# Editing a minibinder against superoxide dismutase

Target, superoxide dismutase: MSKSTFEVHWGKHHRTYVNNLNNQIQGKDLESKSLEEIVKATWNGGSPSPEFNNAAQSWNHKFFWHSMKPGGGGEPSGELKSAIEKDFGSIEDFKKEFSTAGATQFGSGWAWLVKDGDKLKVIKTPNAETPLASGAGVPLLTMDVWEHAYYLDVQNRRPDYIKTFLGELVNWDAVAERFASA

Starting binder: MTAAEKFIVGTLVSFAESLEDGSDPLSASFVLEDVDDMIEVFGYENLSDEVKEIVEDFYEKYR

The predicted pose of the binder on its target:
């Protein structure tokens, strides 16, 4: 039954991460929680529950896509720019540190800009791990190196991807909005 | 192609290679949802006809 049920839903389309997560949380306390609440509740201090991978990957990927826009890139402005310059020295130095985090994350993972108290930091995380759950900082920007890094490392495409992400895709207005709310 | 279109095509190529490798059945589920979210953010209507065809061919093959 469960295999044939999944094959029917899978064989037509898979519509959202939420459908898989909903199957895992059906009839549990988590069912009444938001996606962010589920991610936080299932991390368990680094000993994640079975639901964590689907919840966190759903959240991480949606956060990633909304970190970008057509015709993005360039530089931050306003208070976000000032904060980056204060904590990294320059926008160029921030971009170098972020690029290094993305390039050096071994295997599947993410590079992040986070706000930890009054400080901006660059971190990297493996697999589905996320600062949303660990408390390493409030996430402001992420870059997915999971799909590209796992299968494209040998092709030297990762540096071009990172350059394009920072130069032409980042939605700095979205990052600034997150910064103002952090 | 625009930078966004190059990113979309490069992402689809990477996803196709992952799916053909067969190393992670759960990746297939994530890949299709990721493609949906990616196309929503960038806007299907904003893509050139060439890139629209690539996106449609990807869906036809892996959906």
């Amino acid at each position: 039954m469960s295999k044939s049920t999944f094959e029917v839903h899978w064989g037509k389309h898979h519509r959202t991460y939420v459908n898989n997560l909903n199957n895992q949380i059906q009839g549990k306390d988590l069912e009444s929680k938001s996606l962010e609440e589920i991610v936080k509740a299932t991390w368990n201090g680094g000993s994640p529950s079975p639901e964590f991978n689907n919840a966190a990957q759903s959240w991480n990927h949606k956060f990633f896509w909304h970190s970008m826009k057509p015709g993005g890139g360039g530089e931050p402005s306003g208070e976000l720019k000032s904060a980056i310059e204060k904590d990294f020295g320059s926008i160029e130095d921030f971009k170098k540190e972020f690029s290094t985090a993305g390039a050096t994350q071994f295997g599947s993972g993410w590079a992040w800009l986070v706000k930890d108290g009054d400080k901006l930091k660059v971190i990297k995380t493996p697999n589905a791990e996320t600062p949303l759950a660990s408390g390493a900082g409030v996430p402001l920007l992420t870059m997915d190196v999971w799909e590209h890094a796992y299968y494209l490392d040998v092709q030297n495409r990762r540096p071009d991807y990172i350059k394009t992400f920072l130069g032409e895709l980042v939605n700095w207005d979205a990052v600034a909005e997150r910064f103002a709310s952090a | 192609m625009t930078a966004a279109e190059k990113f979309i095509v490069g992402t689809l190529v990477s996803f196709a290679e992952s799916l053909e490798d067969g190393s992670d059945p759960l990746s297939a589920s994530f890949v299709l949802e990721d493609v949906d979210d990616m196309i929503e953010v960038f806007g299907y209507e904003n893509l050139s006809d060439e890139v629209k065809e690539i996106v449609e061919d990807f869906y036809e093959k892996y959906r």

All structures and binding outcomes here are computed predictions, and experiments might show something different.

## Design 1

Problem: The starting binder, the first template, receives T to L at position 11, A to W at position 28 and D to Q at position 37. T11 grazes target W65 and H148, A28 has no stable contact, and D37 salt-bridges target K62 and rests on W65. What happens to affinity?

Solution: The edits are expected to reduce affinity and are dropped. No reliable bound structure emerges. Losing the charge that pairs with target K62 may contribute.

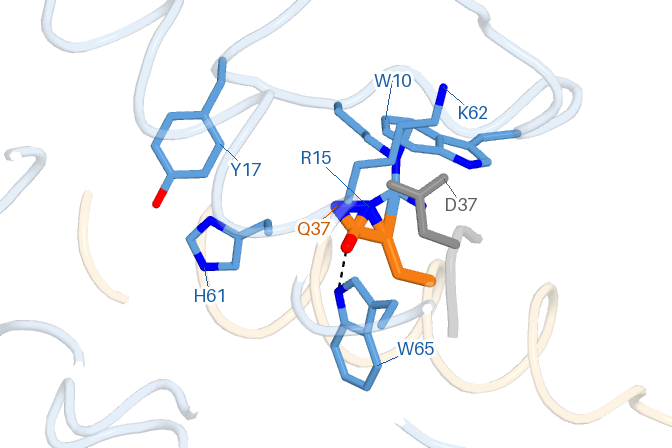
D to Q at position 37, with the old side chain gray, the new one orange, and target residues including K62 and W65 blue. In every panel, a dashed line is a polar contact in that particular model; some don't hold up in repeat predictions, and the text doesn't count them.

## Design 2

Problem: The edits are D to N at position 21, D to S at position 34 and V to K at position 41. D21 lacks a steady partner, D34 hydrogen-bonds to target Y17, H61 and W65, and V41 lies against target W65 and H66. Stronger or weaker?

Solution: A weaker binder is expected, so the template stays. Its placement is uncertain, but serine may be too short for those bonds, or lysine may suit the aromatic patch poorly.

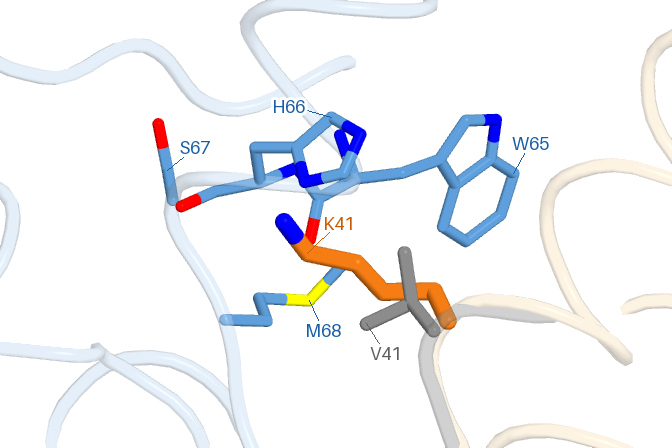
V to K at position 41, overlaid on the template's pose near target W65 and H66.

## Design 3

Problem: This design has E to R at position 17, D to N at position 34 and E to W at position 40. E17 brushes target Y151, D34 bonds to target Y17, H61 and W65, and E40 has no lasting contact. How does it fare?

Solution: It is expected to be a stronger binder and becomes the template. R17 packs against target Y151, and W40 against target W10 and H66. N34 touches target H61 and keeps the W65 hydrogen bond. Binder D24 and P25 gain target H148 and W146, respectively. Broader contact may explain the gain, though no edit is isolated.

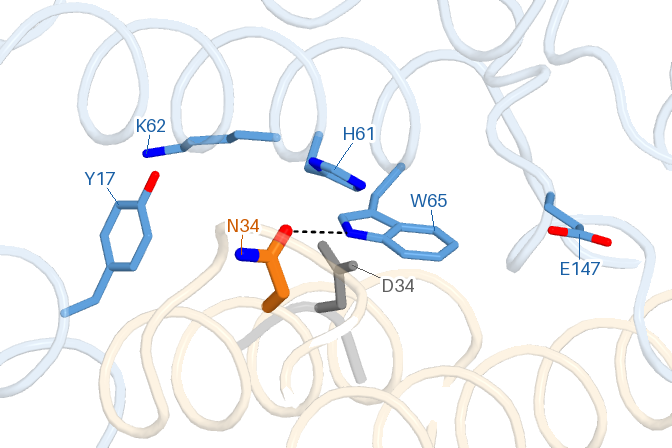
D to N at position 34, near target Y17, H61 and W65.

## Design 4

Problem: Consider D to E at position 24, S to Q at position 29 and E to K at position 56. D24 hydrogen-bonds to target H148, S29 touches target N20, and E56 bonds to the backbone of target M1. What follows?

Solution: Affinity is expected to fall, and the template is kept. Q29 hydrogen-bonds to target N20, but E24 only skims target W146 and K56 has no stable partner. Binder N34 also loses its bond to target W65. The lost bonds probably outweigh the new one.

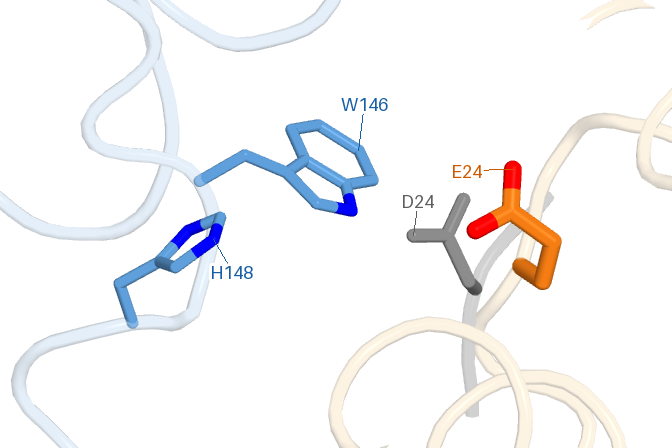
D to E at position 24, near target W146 and H148.

## Design 5

Problem: The edits are F to H at position 7, D to A at position 36 and F to M at position 42. F7 sits among target F64, W65, M68, Y161 and L169. D36 touches target W10 and hydrogen-bonds to H13, while F42 meets target M68, K69, P70 and L169. What is the effect?

Solution: The design is expected to be a weaker binder and is set aside. Its contacts cannot be assigned reliably. Replacing both phenylalanines plausibly costs hydrophobic packing, and alanine cannot make side-chain hydrogen bonds.

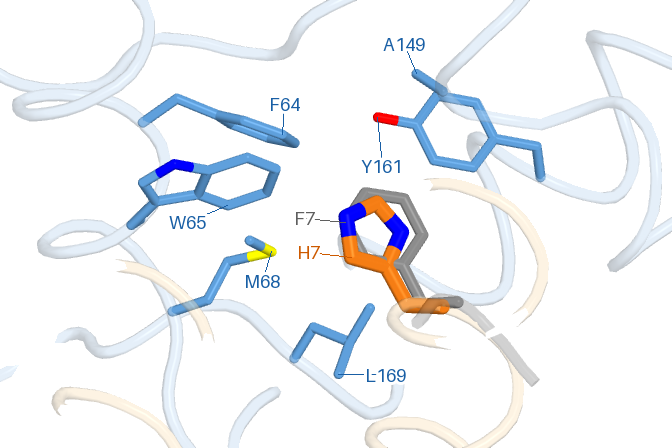
F to H at position 7, near target F64, W65, M68, Y161 and L169.

## Design 6

Problem: The sole edit is F to I at position 42, where the ring contacts target M68, K69, P70 and L169. How does isoleucine compare?

Solution: It is expected to reduce affinity greatly, so F42 stays. No dependable pose is found. Hydrophobicity alone seems insufficient: a shorter, branched side chain probably cannot cover the surface that the flat ring does.

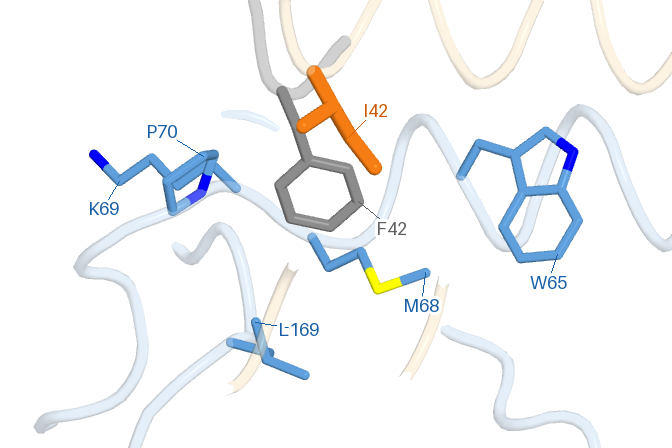
F to I at position 42, near target M68, K69, P70 and L169.

## Design 7

Problem: This design combines P to K at position 25, V to D at position 35 and M to Y at position 38. P25 rests on target W146, M38 rests on target W65, and V35 has no regular target contact. Stronger or weaker?

Solution: A much weaker binder is expected, and the edits are discarded. With the pose unresolved, possible causes include a loosened loop, a charge that disturbs the binder's fold, and crowding at target W65.

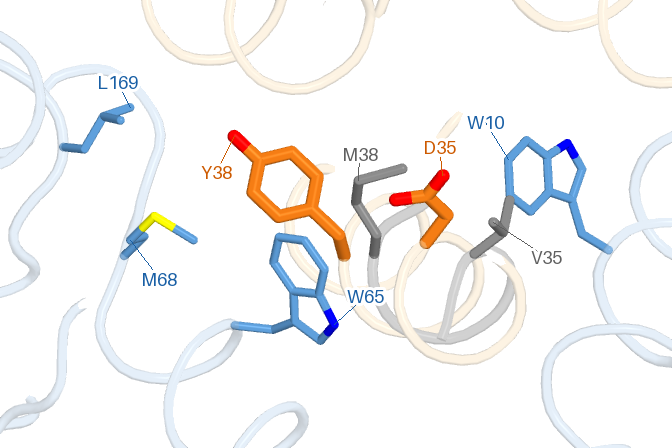
M to Y at position 38 and V to D at position 35, with target W10, W65 and M68.

## Design 8

Problem: The edits are S to G at position 14, L to M at position 26 and W to E at position 40. S14 hydrogen-bonds to the backbone of target H148, L26 grazes target Q57 and H61, and W40 touches target W10 and H66. What happens?

Solution: Together they are expected to enhance affinity, giving a new template. G14 only brushes target H148 and Y151, M26 packs against target H148, and E40 retains target W10. Binder A4 reaches target P70. The new packing may offset the lost bond, but the contacts give no clear explanation.

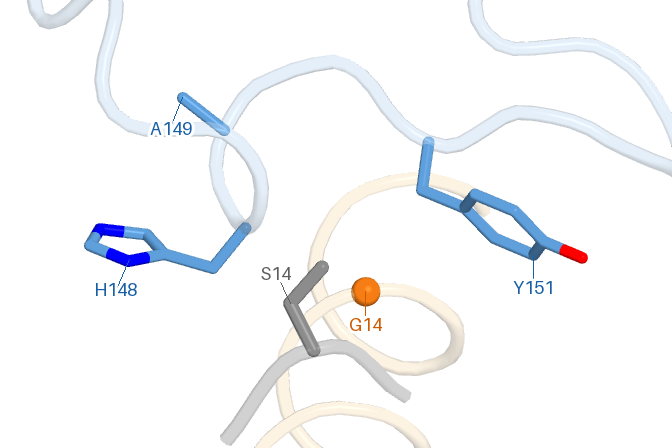
S to G at position 14, near target H148, A149 and Y151.

## Design 9

Problem: Take A to Q at position 3, F to H at position 7 and Y to H at position 44. A3 touches target E168, F7 occupies the hydrophobic patch around target F64, and Y44 touches target F6. How does affinity respond?

Solution: It is expected to drop, leaving the template in place. Q3 and H44 keep the old partners, and H44 adds target W10. H7 holds target Y161 and L169 but loses F64, W65 and M68, suggesting that a smaller, polar ring fills this patch poorly.

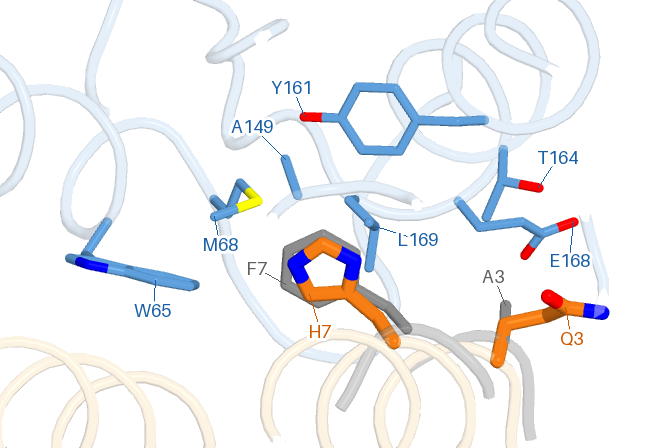
F to H at position 7 and A to Q at position 3, near target Y161, E168 and L169.

## Design 10

Problem: The only edit is D to E at position 37. D37 salt-bridges target K62 and leans on W65. What does an extra methylene group do?

Solution: It is expected to enhance affinity greatly and enters the template. E37 keeps both interactions and adds packing and a hydrogen bond with target H66. Longer reach with the same charge is the likely reason, although contacts elsewhere also rearrange.

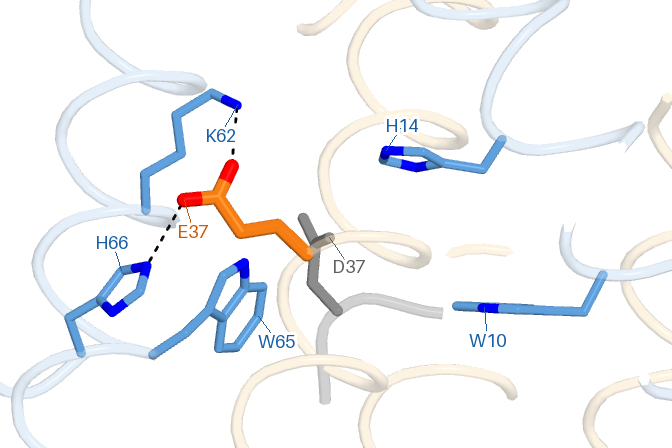
D to E at position 37, near target K62, W65 and H66.

## Design 11

Problem: The edit is F to D at position 30, whose ring now lies against target L21, N54 and S58. What is the result?

Solution: Affinity is expected to stay about the same, and the template keeps F30. D30 hydrogen-bonds to target N54, which may compensate for the lost packing.

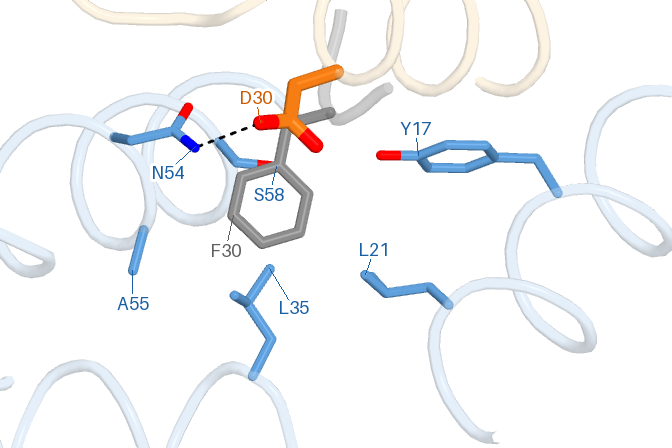
F to D at position 30, near target L21, N54 and S58.

## Design 12

Problem: This design has V to R at position 13, S to E at position 29 and E to D at position 33. V13 touches target Y151, S29 now hydrogen-bonds to target Q24, and E33 salt-bridges target K62. How does it compare?

Solution: It is expected to be a stronger binder and takes over as the template. The pose shifts, with R13 still on target Y151. E29 touches target T16 and Y17 and hydrogen-bonds to N20, while D33 bonds to the backbone of target Y17. A closer fit along this target helix may help, but the credit cannot be divided.

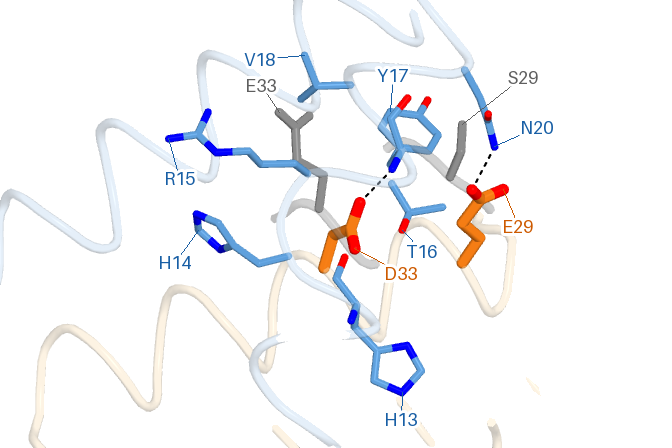
E to D at position 33 and S to E at position 29, near target T16, Y17 and N20.

## Design 13

Problem: The edits are K to R at position 6, S to T at position 23 and M to L at position 38. Of the old residues, only M38 has a steady partner, target W65. What follows?

Solution: The set is expected to reduce affinity and is not kept. R6 salt-bridges target D153, T23 remains unengaged, and L38 still meets target W65. Losses elsewhere may be responsible: binder R13 and P25 leave target Y151 and W146, and binder D33 exchanges its bond to target Y17 for target H14 and K62.

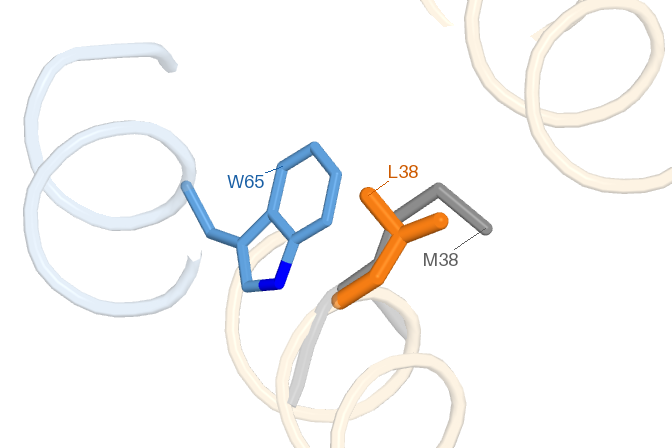
M to L at position 38, beside target W65.

## Design 14

Problem: Consider K to R at position 6, E to Y at position 37 and F to Y at position 42. K6 has no stable contact, E37 touches target K62 and W65 and bonds to H66, and F42 covers target M68, K69, P70 and L169. Stronger or weaker?

Solution: A far weaker binder is expected, so the template stands. R6 salt-bridges target E168, but Y37 retains only target K62, and Y42 only target P70. Either tyrosine, or both, may fit poorly at these sensitive positions.

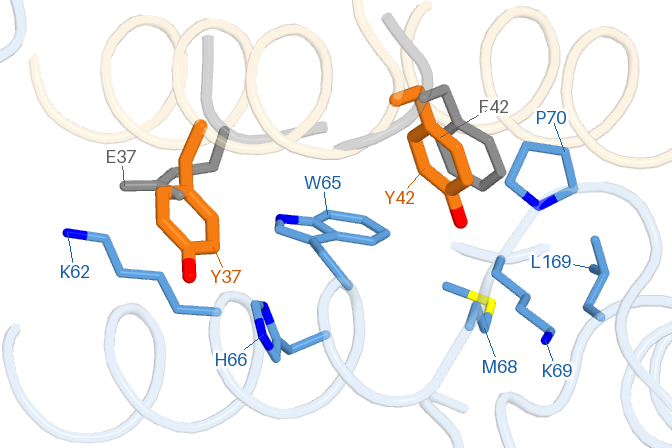
E to Y at position 37 and F to Y at position 42, near target K62, H66 and P70.

## Design 15

Problem: The edits are F to D at position 30, M to L at position 38 and E to Q at position 53. F30 now touches target Y17, Q57, S58 and H61, M38 meets target W65, and E53 lacks a steady partner. What happens?

Solution: Little change in affinity is expected, and the template is retained. D30 again hydrogen-bonds to target N54, L38 keeps target W65, and Q53 stays unengaged. Gains and losses elsewhere may roughly cancel.

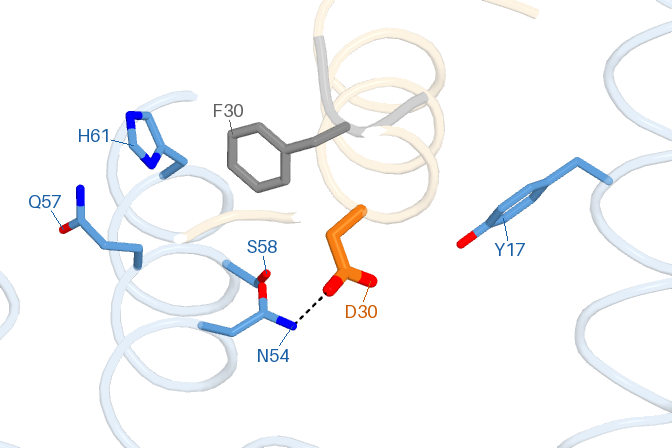
F to D at position 30, near target Y17, N54, Q57, S58 and H61.

## The resulting binder

Design 12 is the best overall and is expected to be a much stronger binder than the start. It carries the edits of designs 3, 8, 10 and 12, with position 40 back at glutamate.

Final sequence: MTAAEKFIVGTLRGFARSLEDGSDPMSAEFVLDNVDEMIEVFGYENLSDEVKEIVEDFYEKYR

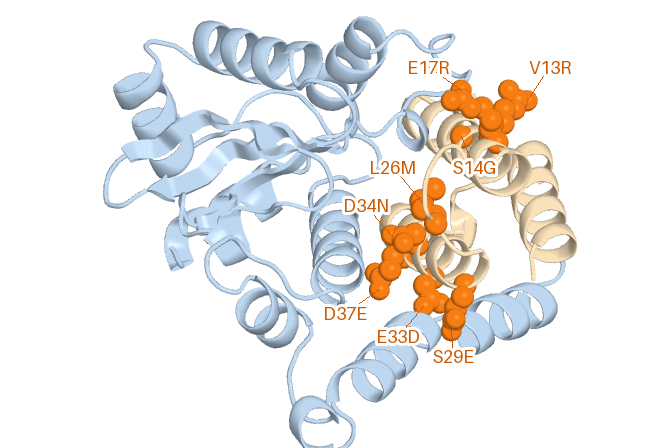
The final complex, with the target pale blue, the binder pale orange, and side chains that differ from the start as orange spheres.

## What this target wants from a binder

The predictions favor phenylalanine at binder position 42, against target M68, K69, P70 and L169, and glutamate at position 37, spanning target K62, W65 and H66. Single edits support both. They also favor binder F7 in the hydrophobic patch around target F64, although that evidence comes from combined edits.

Binder N34, M38 and V41 complete the packing around target W65. Favored only as parts of groups are binder R13 and R17 on target Y151, binder M26 on target H148, and binder E29 and D33 around target Y17. Binder position 30 accepts either phenylalanine or aspartate.

The predictions argue against isoleucine at binder position 42 and, less directly, against histidine at 7, glutamine or tyrosine at 37, and methionine or tyrosine at 42. They also discourage giving up the binder loop's contacts with target W146 and H148, or trading established packing for a new salt bridge at the edge of the interface.